# Fitting a nanobody to a putative glutaredoxin

This site on a putative glutaredoxin protein asks a binder for several kinds of chemistry at once. A proline-containing loop offers nonpolar surface, backbone groups offer hydrogen bonds, and the neighbouring helices mix aromatic rings with charged side chains.

Target sequence: MGIHVLVRTTPPCGYCVKTKALLDMKGLAYTTEDHETPERVEAFKNAGHRSFPRVFIDDELIGGFDELQAHLQDKSSGDDDF

Starting nanobody: QVQLVESGGGLVQAGGSLRLSCAASGFISSIMGIAWFRRAPGKEREFVAAILLELGVTFYTDSVKGRFTISRDHAKNTVSLQMNSLRPEDTAVYYCAAELIGNRGYDPYAYWGQGTRVTVSA

The two are predicted to dock like this:
Amino acid sequence: MGIHVLVRTTPPCGYCVKTKALLDMKGLAYTTEDHETPERVEAFKNAGHRSFPRVFIDDELIGGFDELQAHLQDKSSGDDDF
Amino acid sequence: QVQLVESGGGLVQAGGSLRLSCAASGFISSIMGIAWFRRAPGKEREFVAAILLELGVTFYTDSVKGRFTISRDHAKNTVSLQMNSLRPEDTAVYYCAAELIGNRGYDPYAYWGQGTRVTVSA
């Protein structure tokens, strides 16, 4: 499962921080792409995105923090010890 | 609706200290985070420090790390910025701003105070 998150860290975005915290708590590996410069923010807007964060799983946009939280609840299957 | 009021600005010599306060009123339960920004003469407003209230996590721009500390005061509706080892380049109008729960868009901070002036003399 490949998780990639478009974030803004300066100034910090509260939902970006919560998204990283959720992924860390679940032990899921992820990558981020910071949008700290006007050029990067403009590219973000030109791609059609409207808010931070943007969460991708296997290259599919699932949304922001709320959508990720719902996604992980739907995909949650207890311990995989078997 | 949230209202923010800054205080604690003033004139100080380089190497000195000041403590800024940001008092919040209104629907303060909707505040996710409080940040400090500053605007130096002739420059754009820049991020200084932030605290996310639920998580208690703090953030600082590199130029102030180790010198400035953002904290939530004993007065529940107040966030402070302790500024130590002040330098002339810290001279600016300092603003506090709030990020609200449910805020959307490219910029997380929707509510702003009127600012407090800090002048650091050489």

Every structure and outcome here comes from computation, with nothing measured in an assay. Each trial mutates the incumbent, the best design so far. Mutations always refer to the binder, and numbering runs sequentially along each chain, not by an antibody scheme.

## CDR3 around target Arg8 and Gly14

Trial 1 combines E99R and Y106F. Binder Glu99 hydrogen-bonds to the target's Gly14 backbone. Binder Tyr106 rests against target Phe44, Lys45 and Arg50, hydrogen-bonds to the His49 backbone, and bonds to Arg8 through its own backbone. Predicted affinity falls sharply. The complex cannot be modelled reliably, so contacts offer no explanation.

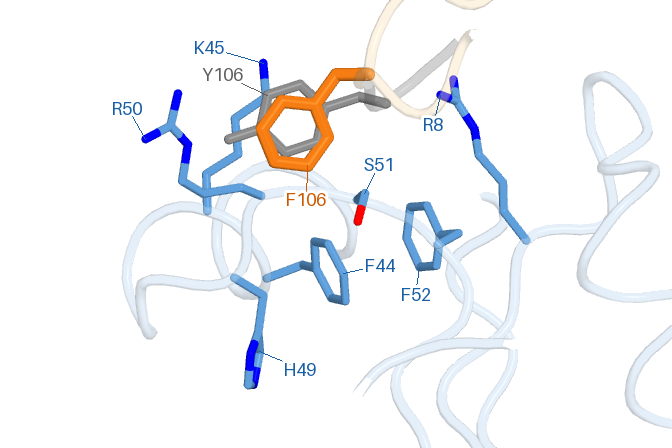
Y106F near target Arg8, Phe44 and His49, with the old side chain gray, the new one orange and target residues blue. Only one of the repeated predictions is pictured each time, with dashes for its possible hydrogen bonds; the text goes by what most predictions agree on, which may be fewer bonds.

Trial 2 pairs Y106V with D107E, replacing the same tyrosine and an aspartate salt-bridged to target Arg8. Predicted affinity rises, and both mutations are kept. Both links to Arg8 survive, and the valine meets target Phe44, Lys45 and Phe52. The smaller hydrophobe may fit better, or the longer acid may reach Arg8 more comfortably.

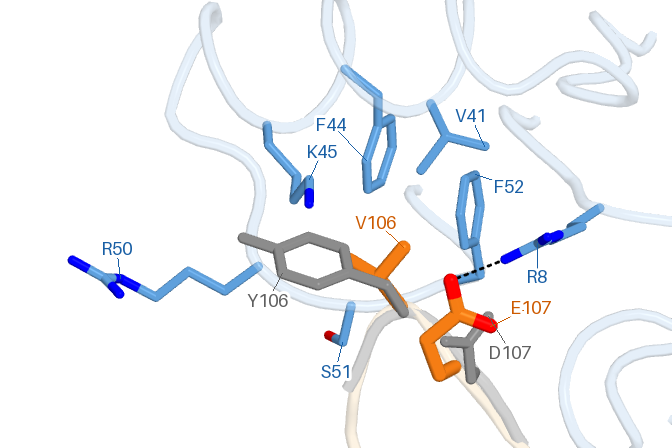
Y106V and D107E with target Arg8, Phe44, Lys45 and Phe52.

In trial 3, V106Y replaces that valine and P108D replaces a proline lying against target Cys13. Predicted affinity falls. Binder Asp108 forms a salt bridge with target Arg8, but binder Glu107 loses its own, and Tyr106 lacks the backbone bond. The two acids may compete for one partner.

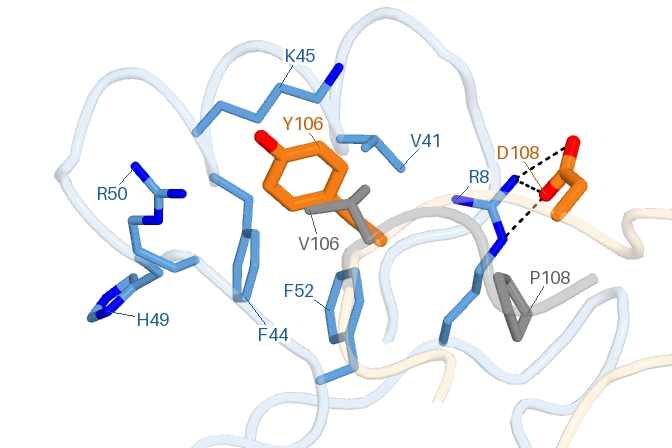
V106Y and P108D beside target Arg8, Phe44 and Arg50.

Trial 4 makes I101E, where isoleucine grazes target Tyr15, and V106Y, where valine touches target Phe44, Lys45 and Phe52. The pair lowers predicted affinity. The glutamate stays peripheral, while the tyrosine trades target Phe52 for Arg50 and the His49 backbone, possibly a poor exchange.

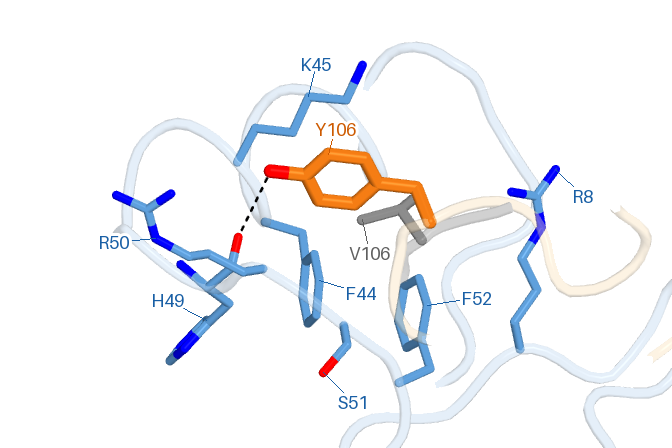
V106Y among target Phe44, His49, Arg50 and Phe52.

Trial 5 introduces E99L and R104M. The glutamate bonds to target Gly14; the arginine lies against target Tyr15, hydrogen-bonds to it and forms a salt bridge with Asp66. A large fall in predicted affinity follows. Binder Leu99 only skims target Pro12 and Gly14, and binder Pro108 leaves Cys13. The methionine keeps Tyr15 contact and makes a backbone bond with target Phe52, which probably cannot replace the lost polar interactions.

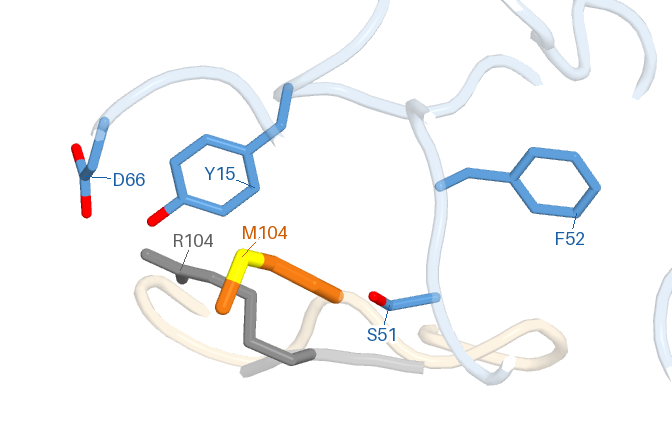
R104M with target Tyr15, Phe52 and Asp66.

Trial 6 joins G105L to V106Y. Both old residues engage target Phe52, the glycine through a backbone-to-backbone hydrogen bond. Predicted affinity falls. The leucine loses that bond and merely brushes target Arg50 and Phe52, while the tyrosine also gives up Phe52. Added bulk may keep this loop from lying close.

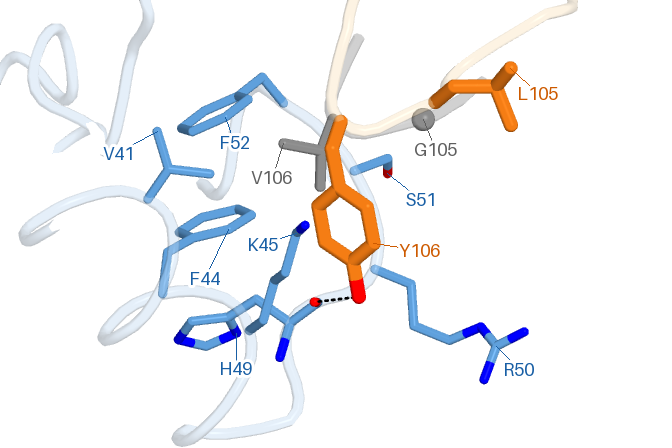
G105L and V106Y near target Phe44, Arg50 and Phe52.

## CDR2 and CDR3 along the target's Tyr15 helix

Trial 7 tests L52V, at a leucine covering target Gly14 and Val17, with I101W at the edge of target Tyr15. The result is lower predicted affinity. The valine retains only Val17, although the tryptophan engages target Tyr15 and Lys18 and binder Leu55 gains Lys18. Uncovering Gly14 may cost more than these additions return.

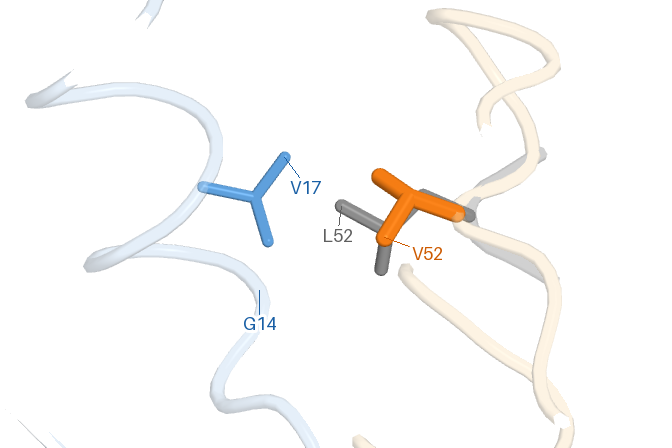
L52V beside target Gly14 and Val17.

Trial 8 combines E54S, at a glutamate salt-bridged to target Lys18, with V106Y, at the valine against target Phe52. Predicted affinity drops. The serine finds no lasting partner, and the tyrosine again exchanges Phe52 for target Arg50 and His49. Either loss could be responsible.

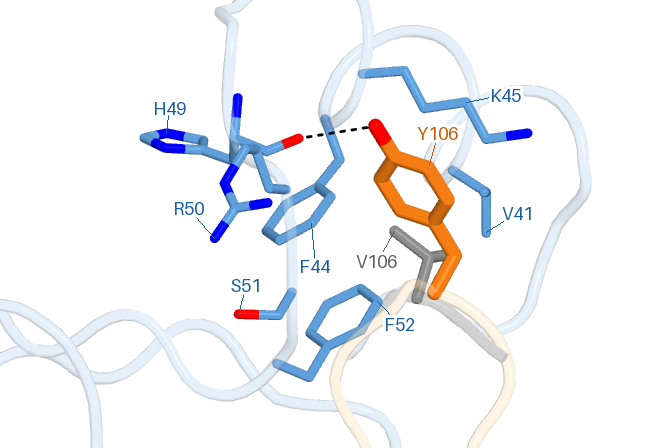
V106Y with target Phe44, Lys45, Arg50 and Phe52.

Trial 9 makes I101Y and R104Y. The isoleucine lightly contacts target Tyr15, while the arginine engages both Tyr15 and Asp66. Predicted affinity rises, making this the incumbent. Binder Tyr104 lies against Tyr15 and hydrogen-bonds to Asp66, binder Tyr101 grazes Tyr15 and Lys18, and binder Val106 gains target Arg50. A ring with a polar tip plausibly suits position 104, though neither mutation is tested alone.

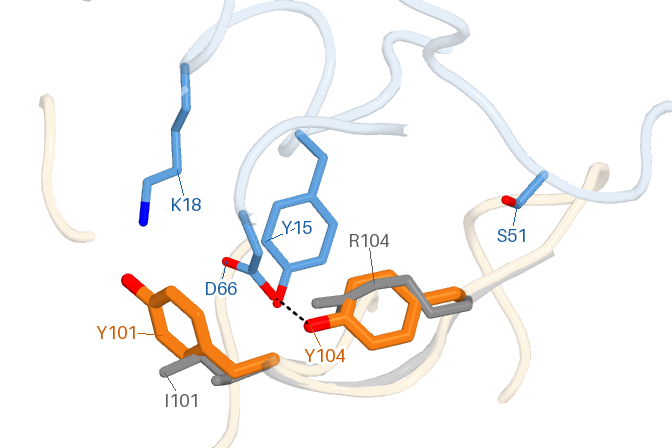
I101Y and R104Y with target Tyr15, Lys18 and Asp66.

## The target's Pro12 and Phe52 loops

Trial 10 pairs Y104F, at the tyrosine contacting target Tyr15 and Asp66, with Y109V, at one that covers target Pro11 and hydrogen-bonds to the Pro12 backbone. Predicted affinity falls steeply. No dependable binding geometry emerges. Both mutations remove hydroxyl groups, so lost hydrogen bonds are a possible cause.

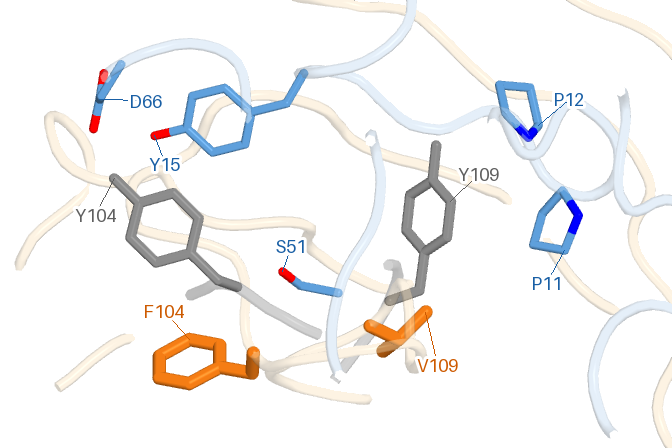
Y104F and Y109V near target Pro11, Pro12, Tyr15 and Asp66.

In trial 11, G105T and V106Y replace the glycine bonded to target Phe52 and the valine resting against it. Predicted affinity declines. The threonine preserves the backbone bond, but the tyrosine loses Phe52 and binder Pro108 loses target Pro11. Keeping that bond appears insufficient when the loop carries more bulk.

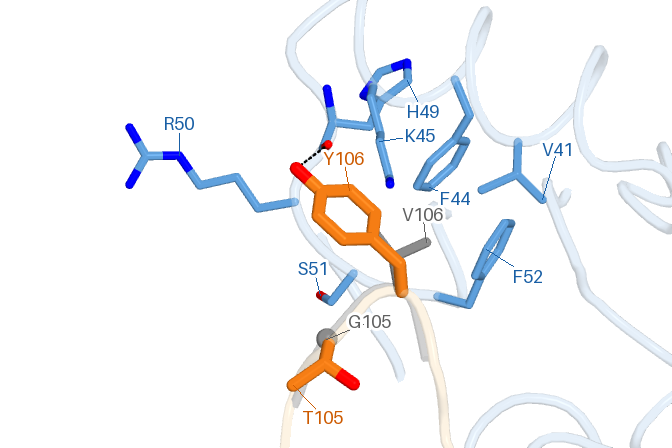
G105T and V106Y beside target Phe44, Arg50 and Phe52.

Trial 12 brings L52F, at the leucine on target Gly14 and Val17, and N103V, at an asparagine without a consistent partner. Predicted affinity rises, and both carry forward. Binder Phe52 spans target Pro12, Cys13, Gly14 and Val17, while binder Ala50 loses Pro12. The new valine only brushes target Tyr15. Broader coverage by the ring is a plausible reason, but the valine may contribute too.

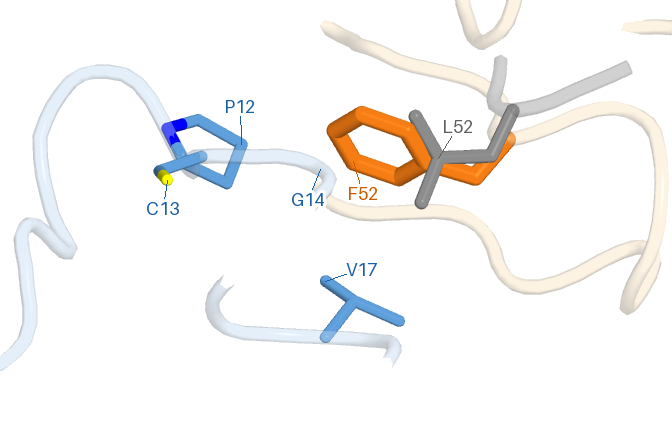
L52F with target Pro12, Cys13, Gly14 and Val17.

## Target Arg8 and the helix beginning at Gly14

Trial 13 combines E99M, at the glutamate bonded to target Gly14, with P108D, at the proline against target Pro11 and Cys13. Predicted affinity falls. The methionine touches Cys13 and Gly14 without a hydrogen bond, and the aspartate takes target Arg8 from binder Glu107. As in trial 3, the added acid seems only to relocate a salt bridge.

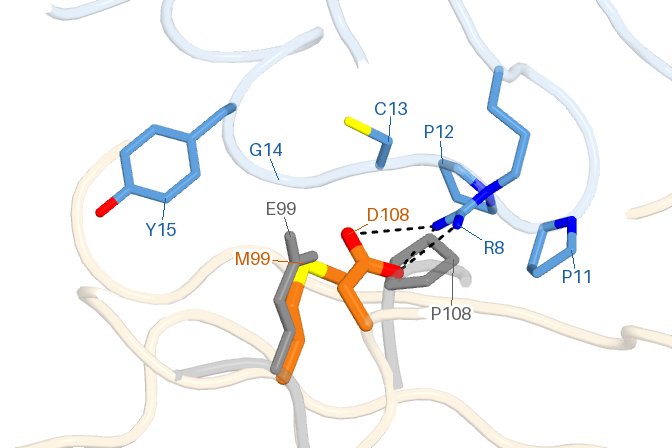
E99M and P108D near target Arg8, Pro11, Cys13 and Gly14.

Trial 14 makes L55I, where leucine skims target Val17 and Ala21, and E107K, where glutamate pairs with target Arg8. Together they lower predicted affinity. The isoleucine settles against target Val17 and Lys18, but the lysine hardly meets Arg8. Replacing an attractive pair with like charges is the likely cost.

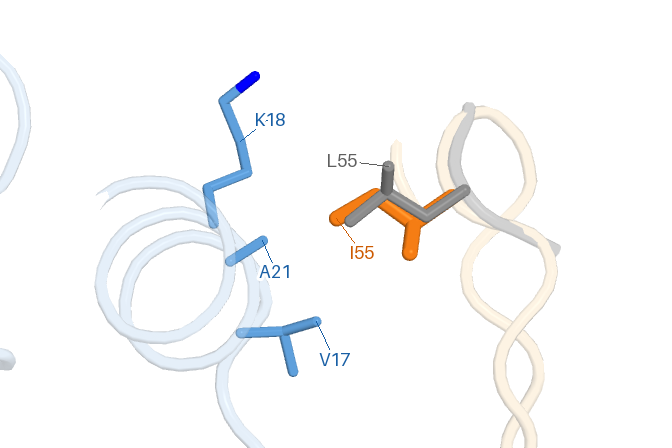
L55I beside target Val17, Lys18 and Ala21.

Trial 15 tests M32L, at a CDR1 methionine on target Gly14 and Tyr15, with E99Y, at the glutamate bonded to Gly14. The fall in predicted affinity is large. The leucine adds target Lys18, binder Val57 gains target Val17, and the tyrosine contacts target Cys13, Gly14 and Tyr15 while still bonding to Gly14. However, binder Pro108 loses target Pro11 and Cys13. The ring may crowd CDR3, or the missing negative charge may matter.

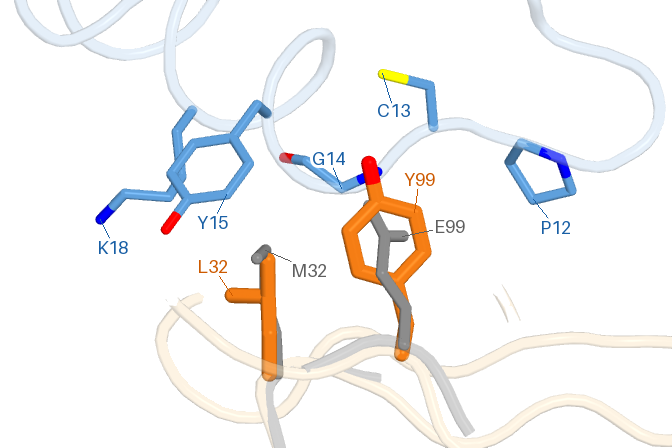
M32L and E99Y with target Cys13, Gly14, Tyr15 and Lys18.

Trial 16 pairs E99R, at that same glutamate, with V106I, at the valine touching target Phe44, Lys45, Arg50 and Phe52. Predicted affinity drops sharply, and there is no trustworthy model to inspect. Trial 1 shares both E99R and this result, casting suspicion on the arginine. Target Gly14 begins a helix, where exposed backbone amides generally favor negative charge.

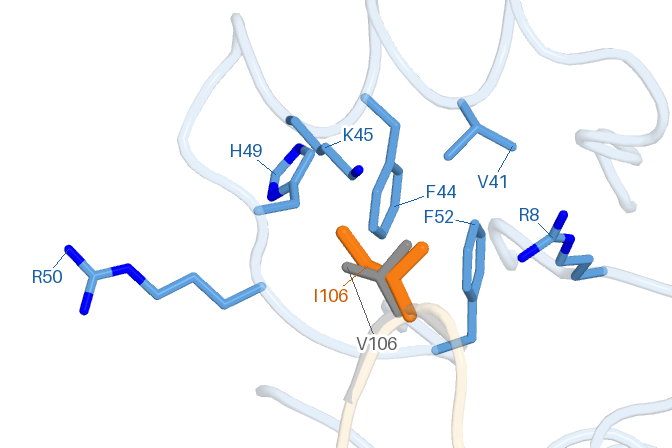
V106I among target Phe44, Lys45, Arg50 and Phe52.

## The whole interface

The best design comes from trial 12 and carries L52F, I101Y, N103V, R104Y, Y106V and D107E. Its predicted affinity is far above that of the start, and its interface is modelled with confidence.

Final nanobody: QVQLVESGGGLVQAGGSLRLSCAASGFISSIMGIAWFRRAPGKEREFVAAIFLELGVTFYTDSVKGRFTISRDHAKNTVSLQMNSLRPEDTAVYYCAAELYGVYGVEPYAYWGQGTRVTVSA

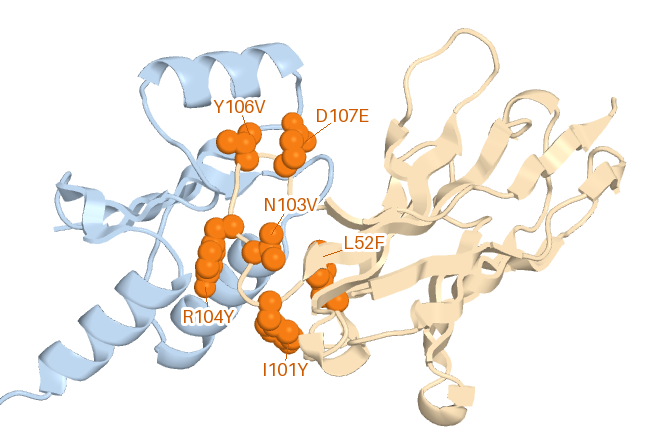
The final complex, with the target pale blue, the binder pale orange and side chains that differ from the start as orange spheres.

Because mutations come in pairs, individual preferences remain inferences. The predictions favor glutamates at binder positions 99, 107 and 54, facing the target's Gly14 backbone, Arg8 and Lys18 respectively. They favor binder Phe52 across target Pro12 to Gly14 and Val17, binder Tyr104 between target Tyr15 and Asp66, and binder Pro108 and Tyr109 on the proline loop. The binder's Phe37, Phe47 and Phe59 also cover that loop but are never varied. Beside target Phe52, the compact binder pair Gly105 and Val106 fares best.

The predictions disfavor designs that replace binder Glu99, enlarge positions 105 or 106, put a second acid at 108 or a positive charge at 107, or strip the hydroxyls from both 104 and 109. Extra nonpolar contact does not appear to compensate for losing the acidic anchors.